# Minibinder design against a halobacterial zinc finger protein

The target is the small CPxCG-related zinc finger protein from Halobacteria.

Target sequence: MRCPNCGAPTVVFTIPEAVLDAMPETRPGAALCTRCLTVTPVDEPPDETPDWTAVHETFPTDDEAAATVGALLALVDSLALYRSEIEEIARHAESLGVDVMLVLDRLAADDGVDPHFDIDRRRAQLEQLLE

Starting binder: NGGYLHIDGEDYARHFGIPEEVMIAIVIFIMETFERRLAGMGLSREERVRAKDRFRRRLKEFLNALVRAIN

All structures and outcomes here are computed predictions, and none has been confirmed by experiment.

## Step 1: Positions 5 and 45

The binder takes two edits, L to K at position 5 and R to S at position 45. Loop residue L5 rests against target L81, while R45 in helix 3 forms a salt bridge with target D21.

Predicted binding is much weaker, so the starting sequence remains the working design. K5 keeps a backbone hydrogen bond to target Y82 and pairs with target E25 but leaves L81, and S45 hardly reaches D21. Either loss could be responsible.

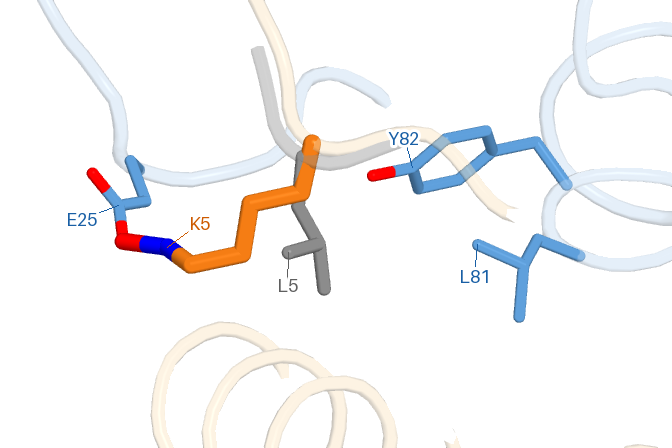
L to K at position 5 with target E25, L81 and Y82, showing the old side chain in gray, the new in orange and target residues in blue. These views use one predicted model apiece and draw its polar contacts as dashes; a bond that most other predictions lack is treated as absent in the text.

## Step 2: Position 31

M to W at position 31 replaces a helix 2 residue lying against target L81. This ranks far worse and is dropped. W31 only grazes L81, and binder R57 loses its salt bridge to target E25. A rigid ring probably fits poorly where flexible methionine can adapt.

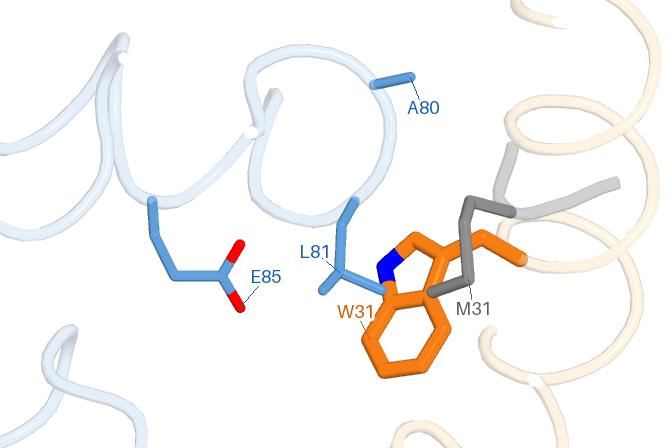
M to W at position 31, with target A80, L81 and E85.

## Step 3: Position 56

The edit is R to V at position 56, in helix 3. The arginine touches target L81 and Y82, hydrogen-bonds to the L81 backbone and pairs with target E85.

Predicted binding is about the same, and R56 stays. Valine keeps only the L81 packing, but new hydrogen bonds from binder R45 and K52 to the target backbone may compensate.

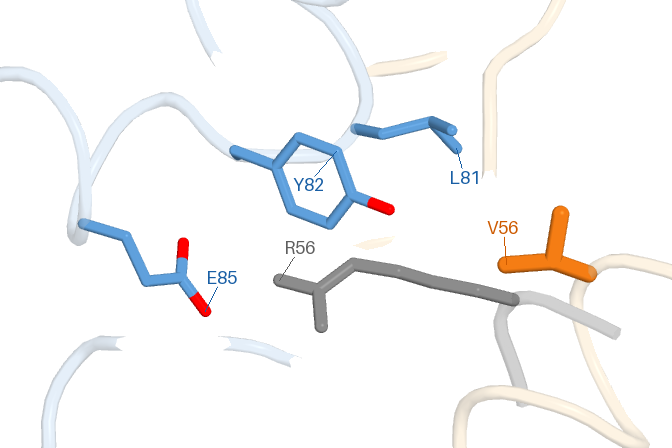
R to V at position 56, with target L81, Y82 and E85.

## Step 4: Position 1

N to F at position 1 alters the binder's first residue, which has no stable contact with the target. The ranking hardly moves, and the edit is left out. Phenylalanine finds no lasting partner either, which likely explains the indifference.

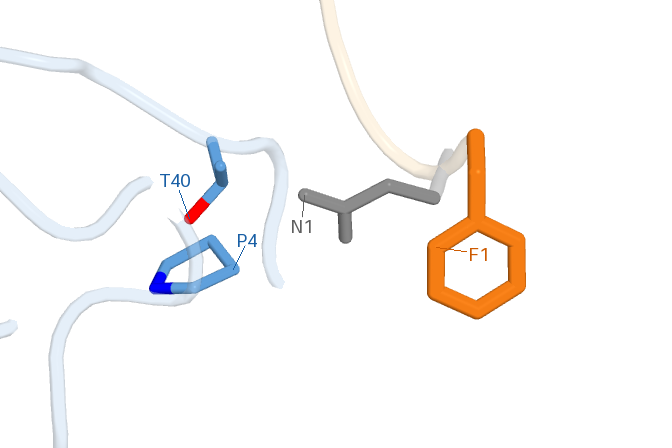
N to F at position 1, with target P4 and T40.

## Step 5: Position 5

L to A at position 5 shortens the loop side chain that meets target L81. The variant is expected to be a weaker binder and is set aside. A5 retains the backbone bond to target Y82 but loses L81, suggesting that nonpolar bulk matters here. The salt bridge from binder R57 to target E25 also disappears.

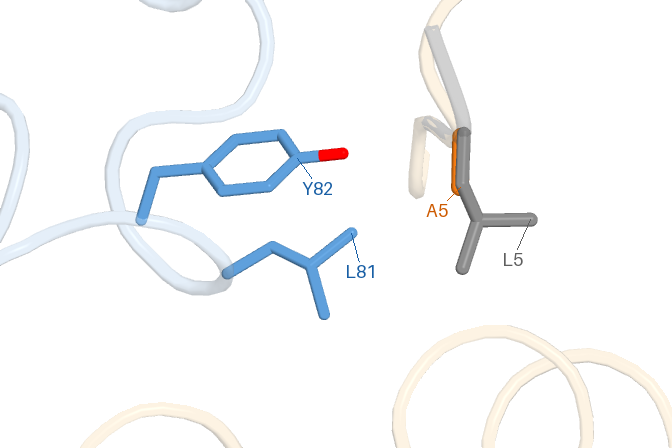
L to A at position 5, with target L81 and Y82.

## Step 6: Position 49

In helix 3, V to H at position 49 replaces a residue that just brushes target D21. Predicted binding is essentially unchanged, so V49 stays. Histidine sits against target D21 and A22, but this extra contact appears to add little.

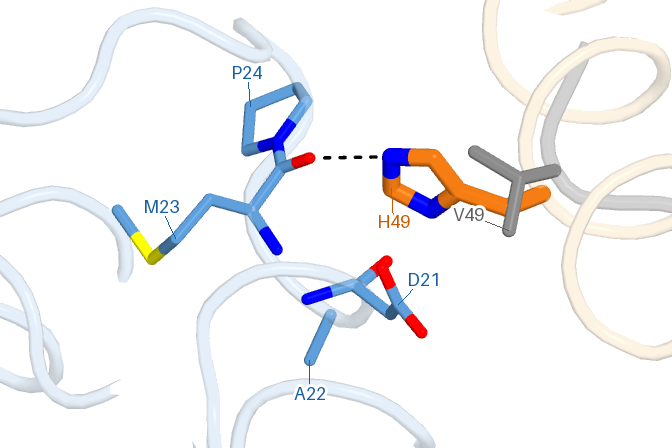
V to H at position 49, with target D21, A22, M23 and P24.

## Step 7: Position 1

N to G at position 1 removes a side chain with no regular target partner. The variant ranks about level and is not kept. Glycine also stays unengaged, consistent with this terminus lying outside the interface.

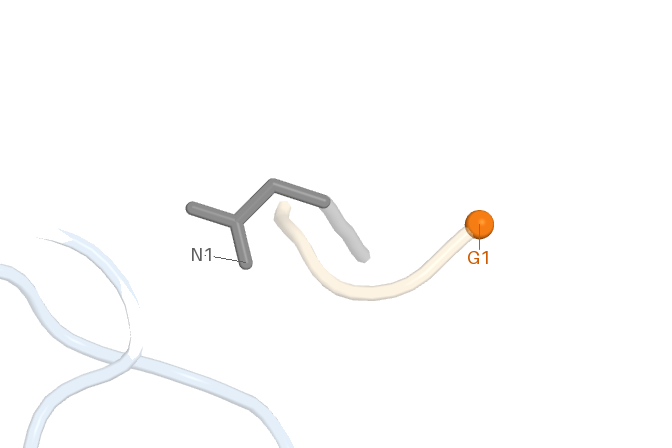
N to G at position 1, with the old binder overlaid on the new pose and no target residue near enough to draw.

## Step 8: Position 24

I to L at position 24 changes a helix 2 residue resting on target A80. Predicted binding is stronger, and L24 enters the working design.

Leucine only skims target A80 and Q125. Elsewhere, binder E10 gains a salt bridge to target R122, while binder L5 loses its packing against target L81. The local contacts do not explain the gain, which may reflect a small shift in pose.

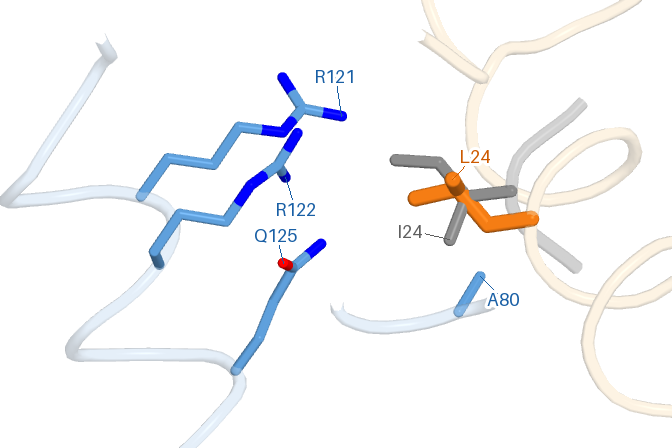
I to L at position 24, with target A80, R121, R122 and Q125.

## Step 9: Position 9

G to T at position 9 adds a side chain in helix 1, where glycine makes no consistent target contact. The edit is expected to help and is carried forward.

T9 lightly touches target A80, and binder L5 regains target L81, although two other binder residues lose packing. With so little direct contact, threonine may act by making the helix less flexible.

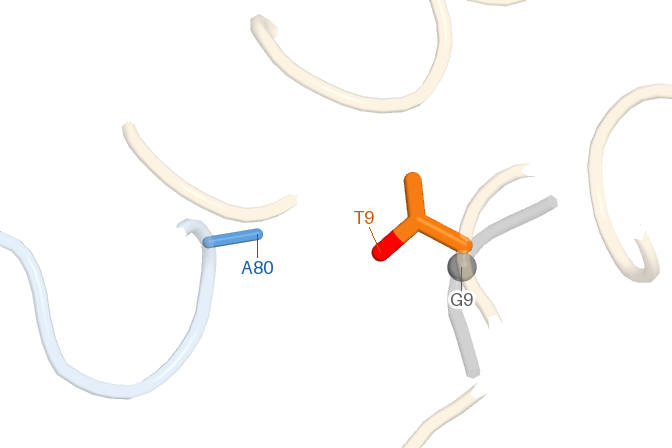
G to T at position 9, with target A80.

## Step 10: Position 24

L to I at position 24 restores the earlier residue at a site where leucine now lies against target A80. The two versions rank about equally, so L24 stays.

Isoleucine also meets A80, and binder E20 replaces E10 as the salt bridge partner of target R122. Leucine's earlier advantage seems to depend on the surrounding sequence, which now includes T9.

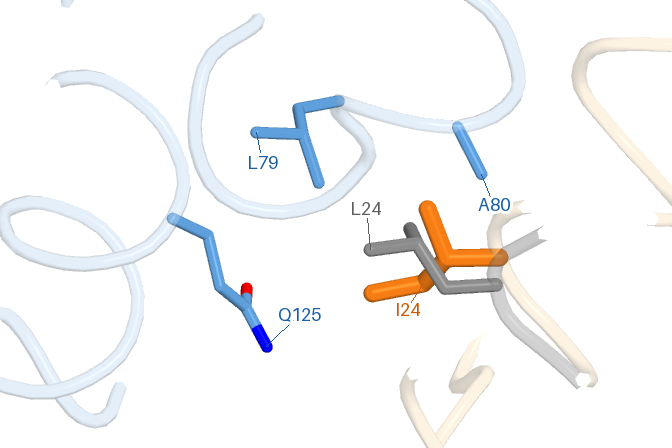
L to I at position 24, with target L79, A80 and Q125.

## Step 11: Position 56

R to Y at position 56 replaces the arginine that engages target L81, Y82 and E85. A much weaker binder is predicted, and the edit is rejected.

Tyrosine keeps only the L81 packing, and binder loop residues Y4, L5 and I7 each lose a contact. Valine gave up the same arginine interactions without penalty in an earlier background, so the likelier problem is the bulky ring disturbing the interface.

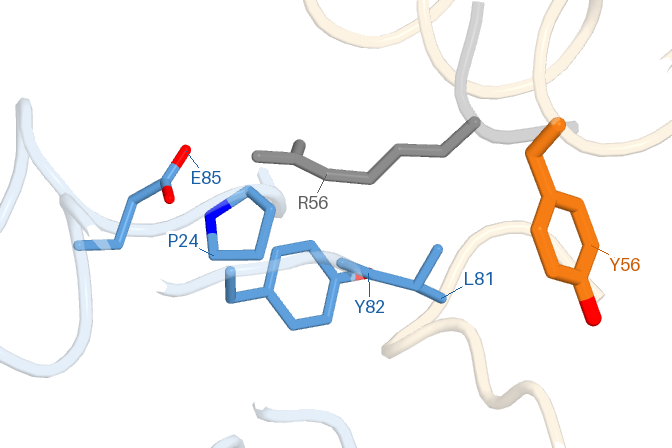
R to Y at position 56, with target P24, L81, Y82 and E85.

## Step 12: Positions 4 and 10

This step combines Y to H at position 4 with E to D at position 10. Loop residue Y4 nestles among target M23, P24, E25, V39, T40, P41, A74 and L75. E10, in helix 1, pairs with target R121 and R122.

The combination ranks far worse, and neither edit is kept. H4 touches target P24, A74, L75 and Y82 and bonds to the A74 backbone, but loses the strand from V39 to P41. D10 keeps only the R121 salt bridge and sits near negatively charged target D118. Lost aromatic packing is a plausible cause, though the two edits cannot be separated.

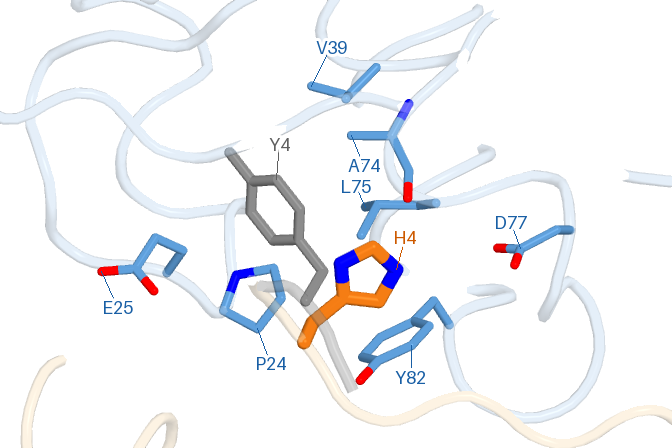
Y to H at position 4, with target P24, E25, V39, A74, L75, D77 and Y82.

## Step 13: Position 3

G to Y at position 3 enlarges a loop residue in faint contact with target P41. Little changes in predicted binding, and G3 remains. Tyrosine lies against target P4 and T40, but binder L5 and H6 lose contacts with target L81 and S78 respectively, perhaps cancelling any benefit.

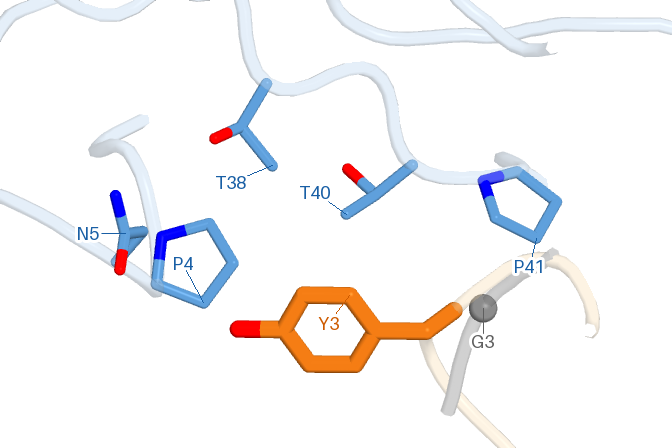
G to Y at position 3, with target P4, N5, T38, T40 and P41.

## Step 14: Positions 5 and 24

L to V at position 5 accompanies L to I at position 24. The two leucines touch target L81 and A80 respectively. The result is expected to be a stronger binder and becomes the working design.

V5 preserves both the L81 packing and the backbone bond to target Y82, while I24 reaches target Q125 as well as A80. Binder T9 gains a hydrogen bond to target R122 as E10 loses its bridge there. Isoleucine alone made little difference in step 10, which points to valine or the pairing, possibly through a better-seated loop.

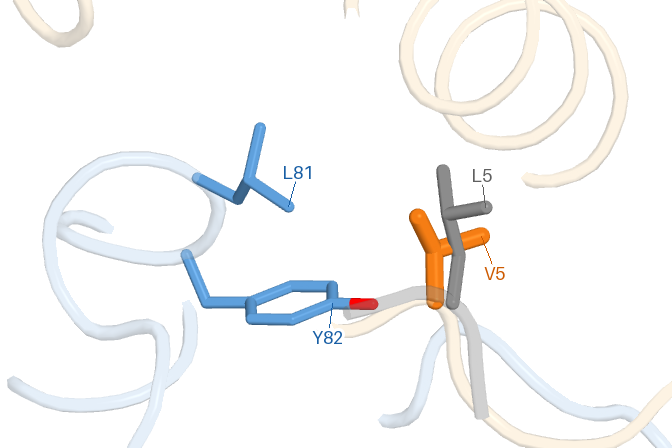
L to V at position 5, with target L81 and Y82.

## Step 15: Positions 5 and 27

The edits are V to S at position 5 and V to W at position 27. V5 contacts target L81, and V27 in helix 2 contacts target A80 and L81. Together they are expected to hurt considerably, so both valines stay.

S5 keeps its backbone bond but loses L81, while W27 still touches A80 and L81. Serine may share alanine's lack of nonpolar bulk, and tryptophan may crowd the site, but neither is tested alone.

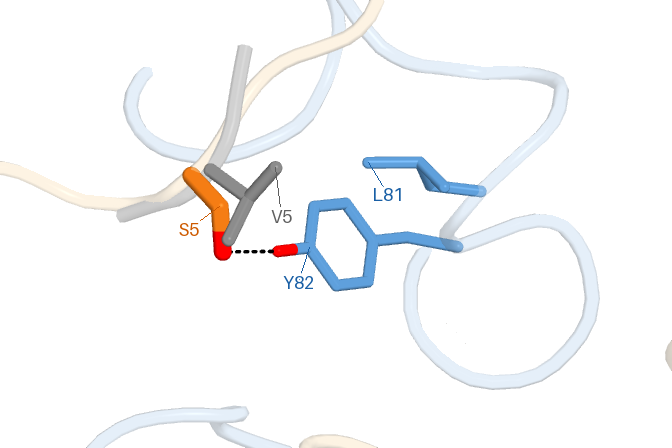
V to S at position 5, with target L81 and Y82.

## Step 16: Position 59

L to V at position 59 trims a helix 3 residue that scarcely reaches target L81. The ranking holds steady, and the working design keeps L59. Valine has no persistent target contact, suggesting that this position contributes little directly.

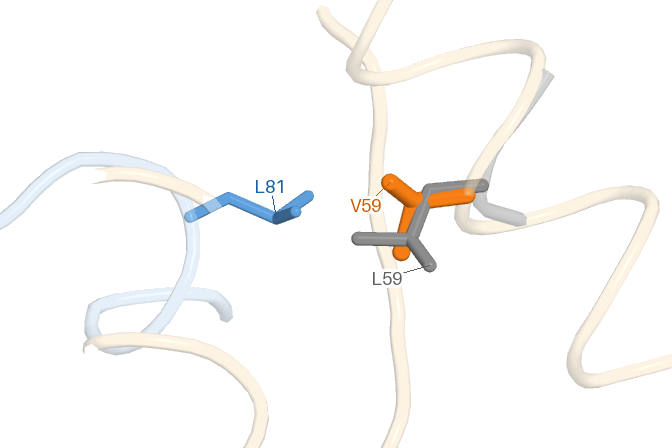
L to V at position 59, with target L81.

## The final design

The best design comes from step 14: NGGYVHIDTEDYARHFGIPEEVMIAIVIFIMETFERRLAGMGLSREERVRAKDRFRRRLKEFLNALVRAIN

It carries L to V at position 5 and G to T at position 9, with position 24 back at isoleucine. It ranks far better than the start, and its interface is predicted with confidence.

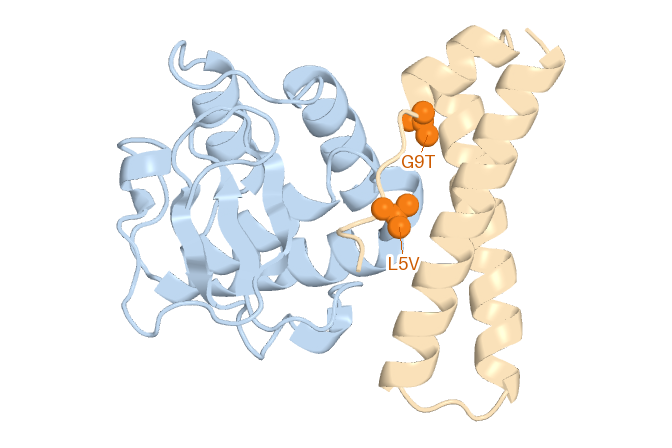
The final complex, with the target in pale blue, the binder in pale orange and side chains that differ from the start as orange spheres.

## What the predictions favor

The predictions favor aliphatic side chains around target A80 and L81, supplied by binder V5, I7, I24, V27, I28 and M31. Position 5 does best with valine among the residues tried, while position 24 accepts isoleucine or leucine. In the binder's opening loop, aromatic Y4 covers the patch around target P24, P41 and A74, and the backbone at positions 2, 5 and 7 bonds to target R27, Y82 and S78.

Polar partners surround this center. Threonine is preferred to glycine at position 9, and acidic binder residues E10, E20 and E32 face the target arginines at 121, 122 and 83. Basic binder residues meet target acids, R45 at D21 and K52 and R56 at E85, although valine is tolerated at 56. Many of these modelled contacts are not tested individually.

The predictions argue against alanine at position 5, tryptophan at 31 and tyrosine at 56. Polar residues at 5, histidine at 4, aspartate at 10, tryptophan at 27 and serine at 45 are also suspect, though only from paired edits. The edits tried at positions 1, 3, 49 and 59 make little difference, so the priority is a close, uncrowded nonpolar fit around target L81.